# Minibinder edits at the surface of sigma-70 region 2

The target is sigma-70 region 2 from Actinomycetes.

Target sequence: MGDLDEAASVFTGVRPRLFGIAYRMLGSASEADGLLQDVWLRWQATDRSVVDNPGAFLATTTTRLAIDELRSARARRETYVGPWLRSRSTPARTRSWVPSAGRRWNSRS

Starting binder sequence: SKEREKLIKELKKLIKEFVKKAAKNKLMKKLKALYEFYEEEGSEEGALDFVKLLDENKDEFPKELQKYIDKLVKIKDKIEDA

Predicted starting complex, target first:
């Protein structure tokens, strides 16, 4: 059994519990599944010979990534809600805005 | 060592008290699943990682709980030095 096969066996064995953690934190099965794909990639890249408790390591990794996602989502909400909800008195920050068919910018300015 | 084991037992006790004290905190509510996992596993690594995670996210807690986290970190540091 190869090193990657052993890593997959460990991950698969604990995955239902990791999913439970991710789902309880993110509230979305789709987001939880995406997070666990990232956890799997990190597990593959880990020097597993120095990991004394793979379950604890993976549960903590899952949680750390979920916290990062919650912070990222909060930051996106605060950015979009603030500028767009108050008014458009400041110039839009979207420089990639495409105003018309043919993708010509500023055809009206 | 015997001193290290005593510190680990103390840390786990204080973590449990913190979780009870912080039960209504938004982040702590989301961390409950990890805490439950750590309690079931009983691992030293889990306890140390939990404290590190609390410290990394200390700004999510009110000041009295931040002082509690600081106490946990001091014990964690003693364990890692032992």
């Amino acid at each position: 059994m190869g090193d990657l096969d052993e890593a997959a066996s460990v991950f698969t064995g604990v995955r239902p519990r990791l999913f439970g953690i991710a789902y309880r934190m993110l509230g979305s099965a789709s987001e939880a599944d995406g997070l666990l794909q990232d956890v799997w990639l990190r597990w593959q890249a880990t020097d597993r010979s120095v990991v004394d408790n793979p379950g604890a390591f993976l549960a903590t990794t899952t949680t750390r990534l979920a916290i990062d996602e919650l912070r990222s989502a909060r930051a996106r909400r605060e950015t979009y809600v603030g500028p767009w909800l108050r008014s458009r008195s400041t110039p839009a920050r979207t420089r990639s805005w495409v105003p018309s068919a043919g993708r010509r910018w500023n055809s009206r300015s | 060592s015997k001193e290290r084991e005593k510190l680990i037992k103390e840390l786990k006790k204080l973590i449990k008290e913190f979780v009870k004290k912080a039960a209504k905190n938004k982040l702590m509510k989301k961390l409950k699943a990890l805490y439950e996992f750590y309690e079931e596993e009983g691992s030293e690594e889990g306890a140390l990682d939990f404290v590190k995670l609390l410290d990394e996210n200390k700004d999510e807690f009110p000041k009295e709980l931040q002082k509690y986290i600081d106490k946990l970190v001091k014990i964690k540091d003693k364990i890692e030095d032992a």

All structures here are predicted, and every binding outcome is computed from them rather than measured.

## Helix 2 and the target's Arg17, Arg24 and Thr63

The first mutant, A33H with E40D in binder helix 2, is less likely to bind than the starting design, by the model. His33 hydrogen-bonds to target Arg24 but gives up alanine's contact with target Ile21. The shorter Asp40 no longer pairs with target Arg17, and binder Glu36 loses its salt bridge to Arg24. The new bond apparently cannot repay these losses.

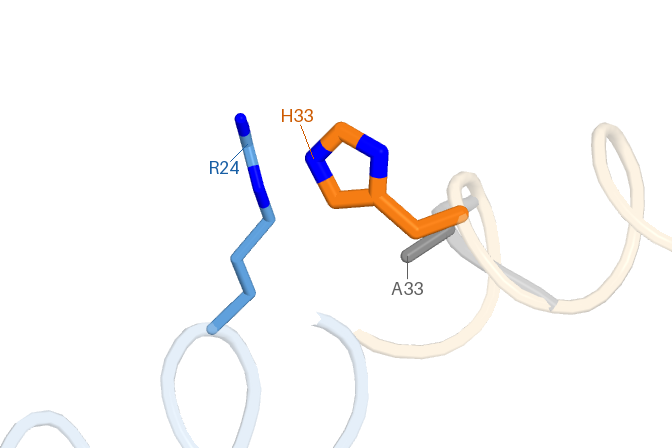
A33H beside target Arg24, with the old side chain in gray, the new one in orange and the target in blue. Only one of the repeated predictions is pictured each time, with dashes for its possible hydrogen bonds; the text goes by what most predictions agree on, which may be fewer bonds.

Combining L34I, E40P and D49N is computed to be strongly unfavorable. Binder residue 34 shifts from target Ala59 toward Ile21, Arg24 and Met25, while Asn49 in helix 3 gains a hydrogen bond to target Thr60. Pro40 forfeits the salt bridge to target Arg17 and may also distort helix 2.

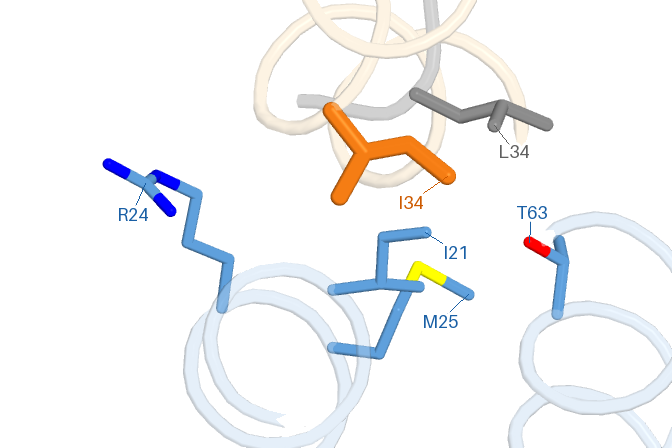
L34I with target Ile21, Arg24, Met25 and Thr63.

The mutant carrying L34F, E36M and L53Y greatly underperforms in silico. It replaces the acid paired with target Arg24 and enlarges both leucines that meet target Thr63. Lost charge or crowding could be responsible, but the binder cannot be placed reliably enough to tell.

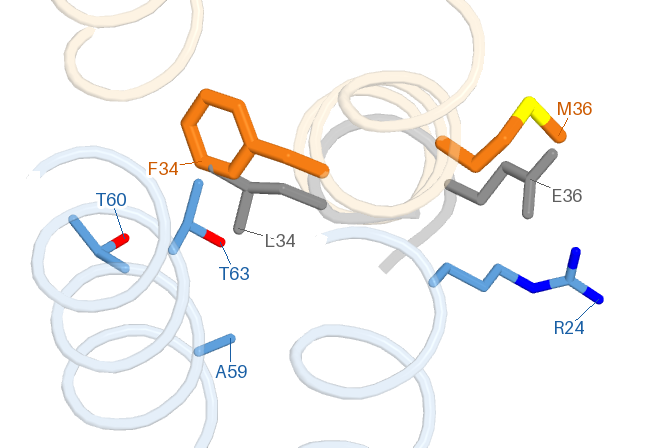
L34F and E36M with target Arg24, Ala59, Thr60 and Thr63.

With L34I and L53F, the binder is inferior by the score. Ile34 still lies against target Ala59 and Thr63, and Phe53 in helix 3 adds target Arg64 to the existing Thr63 and Ile67 contacts. These contacts do not explain the decline.

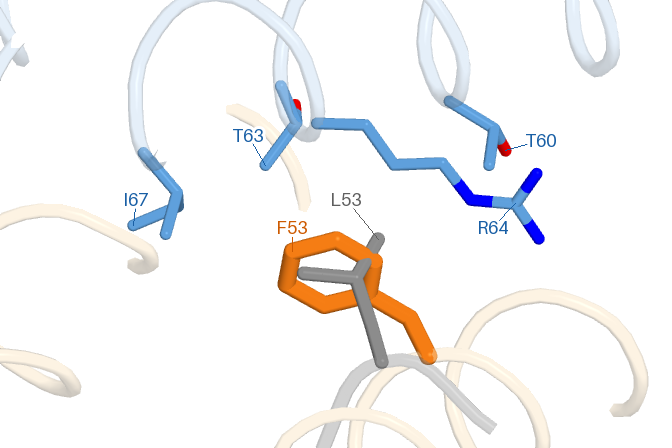
L53F with target Thr60, Thr63, Arg64 and Ile67.

L31F, L34E and E60I give what is expected to be a much weaker binder. Its position on the target is uncertain. The edits enlarge a marginal contact at binder position 31, put a charge where leucine met target Ala59 and Thr63, and remove the acid bridging target Arg71 and Arg74. Any of these could be costly.

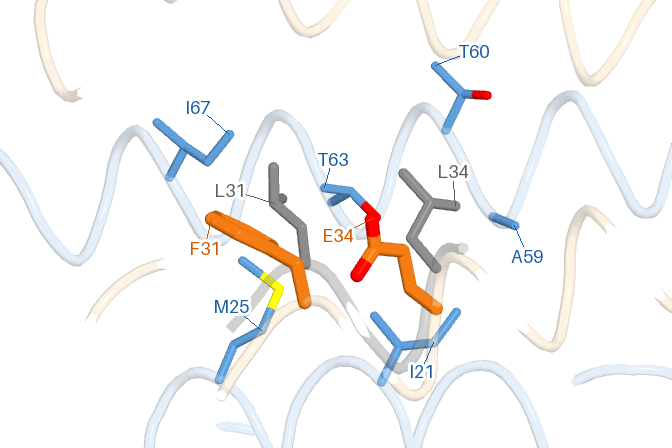
L34E and L31F with target Ile21, Met25, Ala59, Thr63 and Ile67.

Pairing L34I with E40Y makes binding far less likely, by the model. Ile34 keeps leucine's partners, but Tyr40 finds no lasting one, and the salt bridges to target Arg17 and Arg24 both vanish. Binder Phe37 also leaves target Ile21. Every replacement of Glu40 loses the Arg17 bridge, suggesting that both length and charge matter, although none is tested alone.

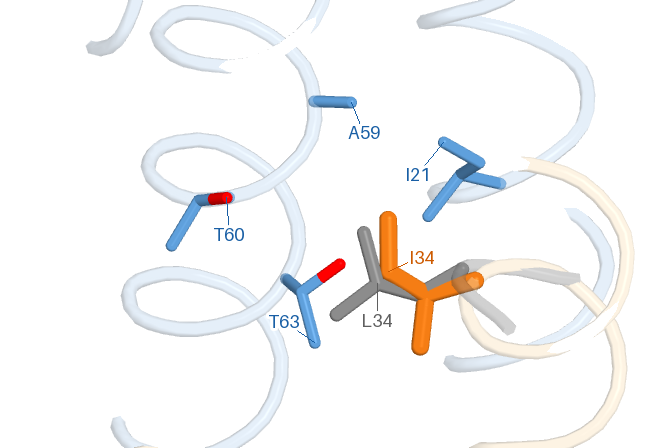
L34I with target Ile21, Ala59, Thr60 and Thr63.

The L31G and E36A mutant is far inferior by the score. No dependable complex emerges. Alanine cannot replace the salt bridge to target Arg24, and glycine may loosen helix 2, even though binder Leu31 only grazes the target in the starting design.

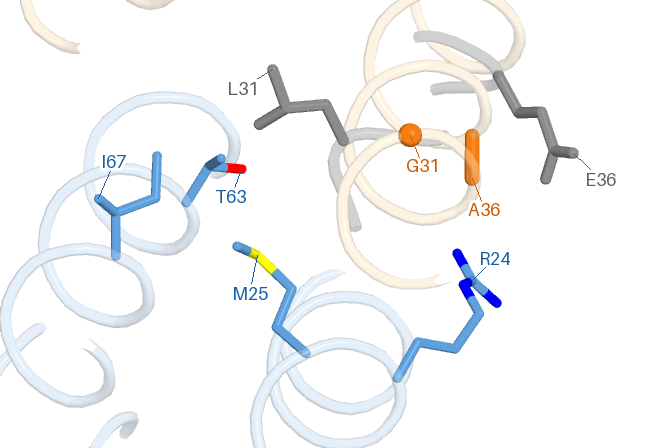
E36A and L31G with target Arg24, Met25, Thr63 and Ile67.

The L34F and L53V mutant is far superior by the score and replaces the starting sequence as the best design so far. Phe34 retains target Ala59 and Thr63 and also reaches Ile21 and Thr60, while binder Leu31 settles against target Met25. Val53 only skims the surface that leucine rested on.

A broad ring plausibly suits this patch of methyl-bearing side chains, and a smaller residue at 53 may give it room. That would fit the poor result when Phe34 accompanies Tyr53 and Met36, but neither edit can be credited alone.

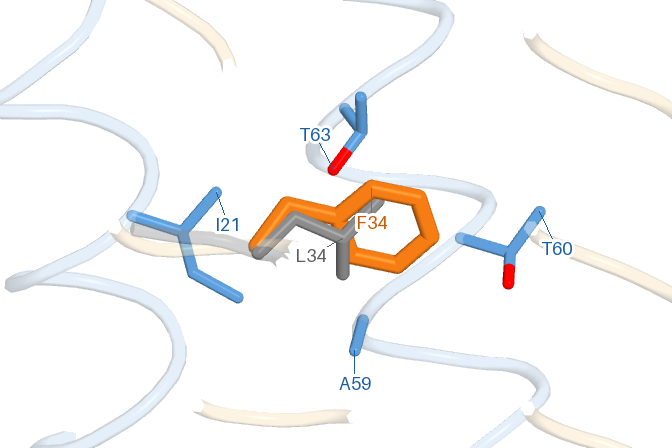
L34F with target Ile21, Ala59, Thr60 and Thr63.

## The face shared by helices 2 and 3

Added to the design with Phe34 and Val53, L31V, E41M and V53R are computed to be highly unfavorable. They shorten the leucine touching target Met25, remove a hydrogen-bond partner of target Asn53, and bring a long, positive side chain near target Arg64. Repulsion or crowding is plausible, though the new arrangement is unresolved.

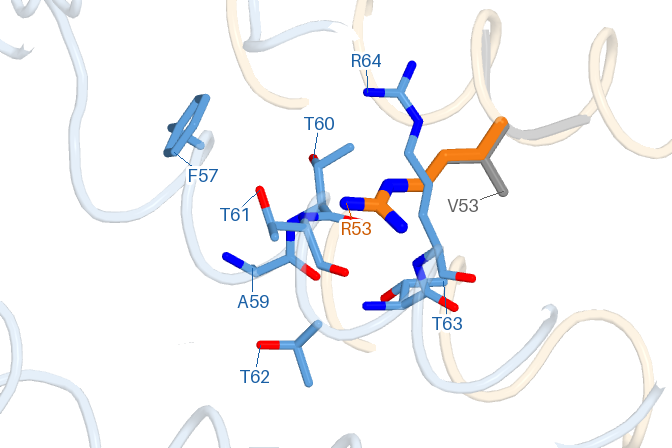
V53R, overlaid on the earlier pose, near target Thr60, Thr63 and Arg64.

E39Q, E60D and D77N leave the binder about as likely to bind, by the model, and are not kept. Binder positions 39 and 77, in helices 2 and 4, have no persistent target contact before or after. Asp60 preserves the salt bridge to target Arg71, while binder Asp59 loses its own at no evident cost.

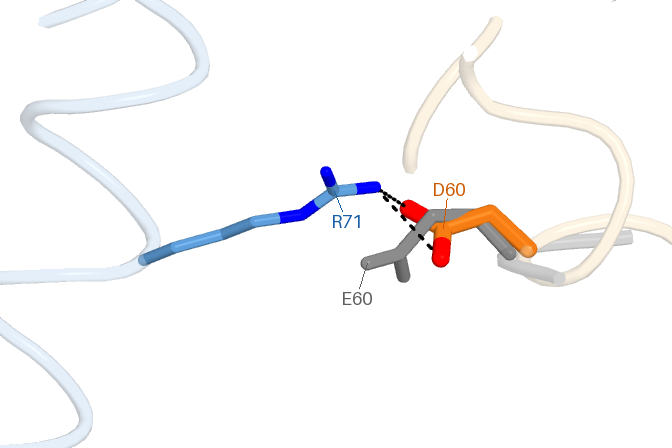
E60D with target Arg71.

F34L together with E45N underperforms by a wide margin in silico. Restoring leucine gives up target Ile21 and Thr60, and binder Leu31 loses target Met25. Asn45 in helix 3 removes a like-charge approach to target Asp52 but also loses contact with target Asn53. The result supports a role for the ring at 34, though either edit may contribute.

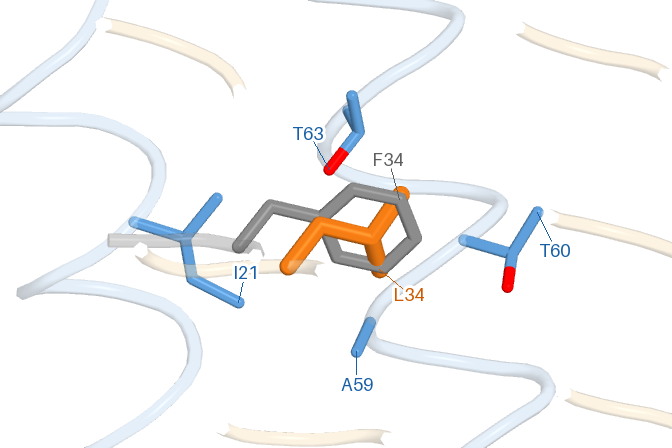
F34L with target Ile21, Ala59, Thr60 and Thr63.

N25E together with A33P and D49N outperforms the best design so far in silico, and all three edits are carried forward. Glu25, in a binder loop, makes no sustained target contact. Pro33 touches target Ile21 and Arg24 as alanine does, and Asn49 keeps aspartate's hydrogen bond to target Thr60.

Binder Glu60 gains packing against target Arg71, but binder Lys30 and Leu31 lose target Met25, and Phe34 loses target Ile21. The contacts offer no clear reason for the gain.

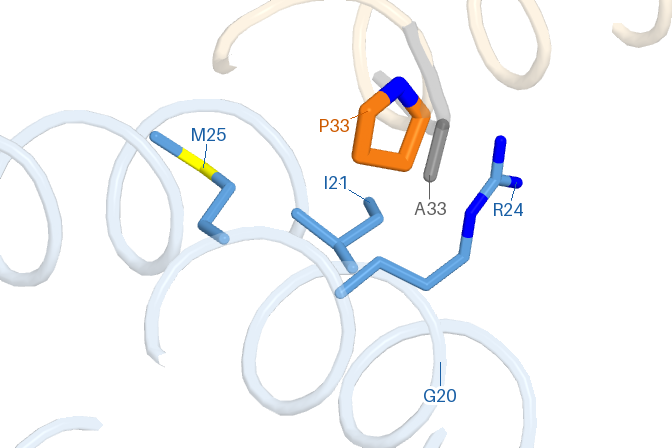
A33P with target Gly20, Ile21, Arg24 and Met25.

## The target's Asn53 loop and the surrounding helical surface

L27F, E45D and E56Q yield a mutant expected to bind much more weakly. Its pose is unreliable, so only the former contacts offer clues. Binder Leu27 in helix 2 meets target Ile67, Glu45 hydrogen-bonds to the backbone of target Asn53, and Glu56 pairs with target Arg64. Aspartate may fall short of the loop, and neutral glutamine cannot form a salt bridge.

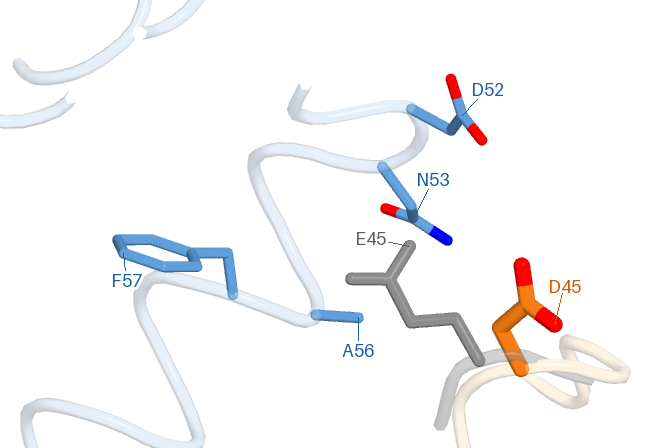
E45D, overlaid on the earlier pose, with target Asp52, Asn53, Ala56 and Phe57.

By the model, a mutant with E36W, S43Y and E56Q is far less likely to bind. It lacks the acids that pair with target Arg24 and Arg64, and a bulky ring replaces the loop serine bonded to target Asn53. Losing these polar links may explain why no well-defined complex results.

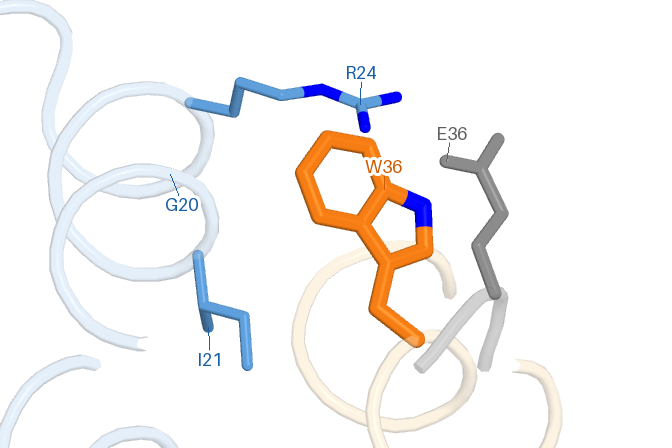
E36W, overlaid on the earlier pose, with target Gly20, Ile21 and Arg24.

The combination of P33Q, N57W and E60Y is computed to be very unfavorable. Its contacts cannot be assigned with confidence. Glutamine replaces a compact residue beside target Ile21, and aromatic rings replace the helix 3 amide and acid that engage target Arg71 and, for Glu60, Arg74. Those arginines may prefer the original polar partners.

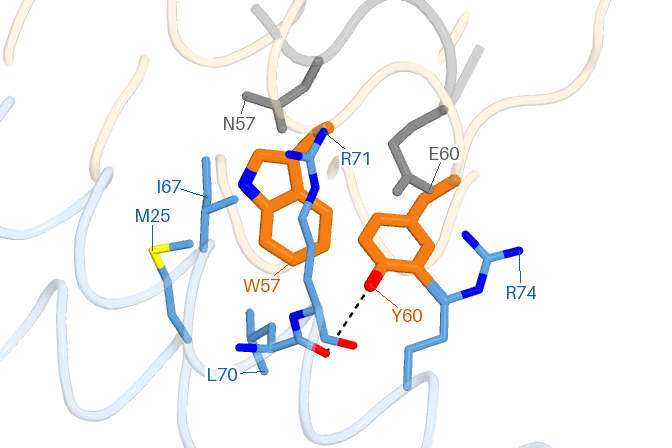
N57W and E60Y with target Ile67, Leu70, Arg71 and Arg74.

P33E, F37I and N49D make a markedly inferior design by the score. The binding geometry is uncertain. Asp49 is tolerated in earlier designs, so suspicion falls on the new charge beside target Ile21 or on the loss of binder Phe37, whose ring spans target Arg17, Ile21, Gly55 and Ala59.

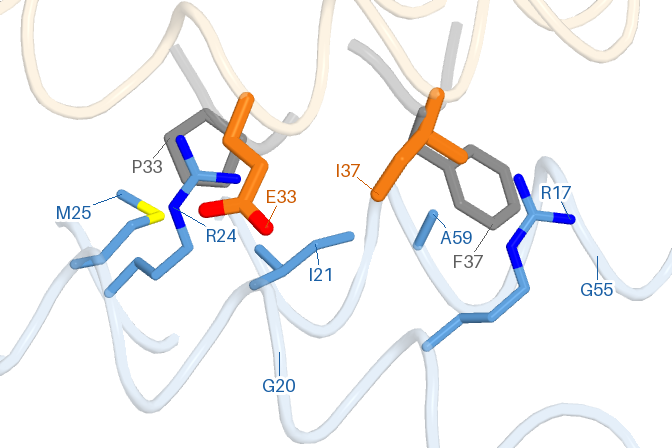
F37I and P33E, overlaid on the earlier pose, with target Arg17, Ile21, Arg24, Gly55 and Ala59.

The E36D, E45N and E56Q mutant underperforms severely in silico. Asp36 loses the salt bridge to target Arg24, Asn45 loses the hold on target Asn53 and Ala56, and Gln56 merely brushes target Arg64. Binder Lys30 and Phe34 regain target Met25 and Ile21, respectively, while Phe37 loses Ile21. The recovered contacts apparently cannot offset the lost polar ones, modest as each chemical change is.

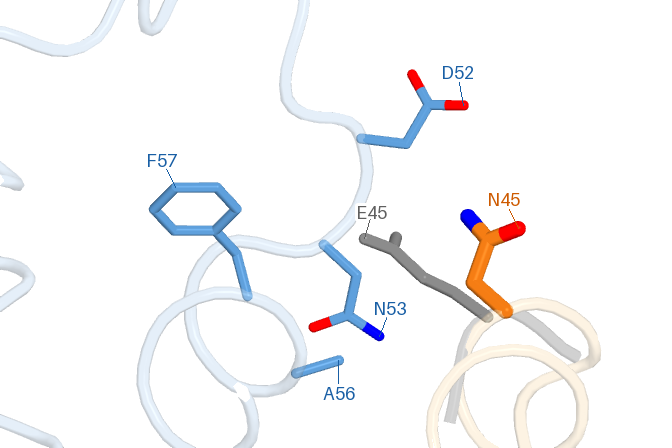
E45N with target Asp52, Asn53, Ala56 and Phe57.

With L31A, F37Q and E45D, a much weaker binder is expected. The model finds no trustworthy placement. Alanine trims the leucine now resting on target Ile67, glutamine removes the ring covering target Ile21 and Ala59, and aspartate shortens the reach toward target Asn53. Reduced nonpolar packing is one likely cause.

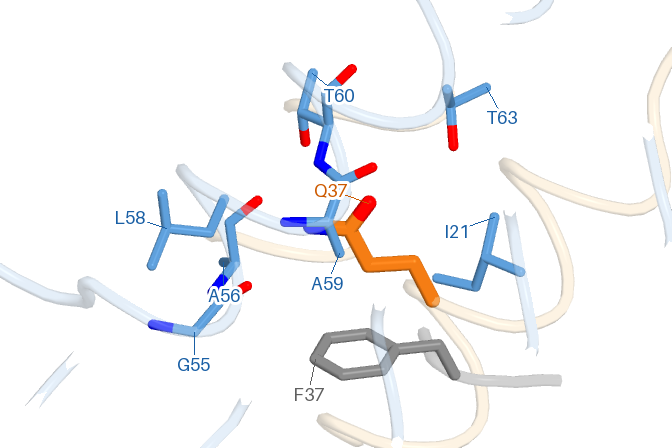
F37Q, overlaid on the earlier pose, with target Ile21, Gly55, Ala56 and Ala59.

K52Y and E60D, both in helix 3, are computed to be strongly unfavorable together. Although tyrosine removes a positive charge near target Arg64, the complex becomes poorly defined. The earlier tolerance of E60D points toward tyrosine's bulk. However, binder Glu60 now bridges target Arg74 as well as Arg71, so shortening it may cost more here.

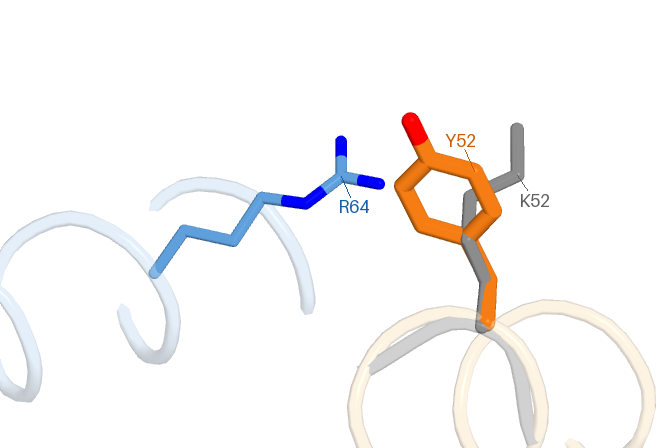
K52Y, overlaid on the earlier pose, with target Arg64.

## The whole interface

The best design overall carries N25E, A33P, L34F, D49N and L53V. It has a confidently predicted interface and is expected to be a much stronger binder than the starting design.

Final binder sequence: SKEREKLIKELKKLIKEFVKKAAKEKLMKKLKPFYEFYEEEGSEEGALNFVKVLDENKDEFPKELQKYIDKLVKIKDKIEDA

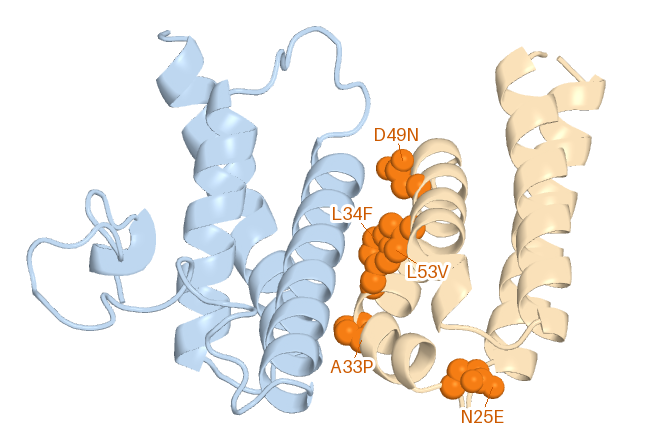
The final complex, with the target in pale blue, the binder in pale orange and side chains that differ from the start as orange spheres.

The predictions favor an aromatic center on binder helix 2, with Phe34 over target Ala59, Thr60 and Thr63, and Phe37 over target Arg17, Ile21, Gly55 and Ala59. Compact residues at binder positions 33 and 53 accompany these rings, while binder Leu27 and Leu31 cover target Ile67.

Around this center, they favor long acidic side chains facing the target's arginines: Glu40 for Arg17, Glu36 for Arg24, Glu56 for Arg64, and Glu60, assisted by Asp59 at Arg71, for Arg71 and Arg74. Hydrogen bonds complete the interface, from binder Glu41, Ser43 and Glu45 to target Asn53, from Asn49 to target Thr60, and from Asn57 to target Arg71.

Because every mutant combines edits, preferences at single positions remain inferences. With that limit, the predictions argue against shortening or neutralizing the binder's glutamates at 36, 40 and 45, neutralizing Glu56, shrinking Leu31, replacing either central phenylalanine, or putting bulkier side chains at positions 52, 53 and 57 of helix 3.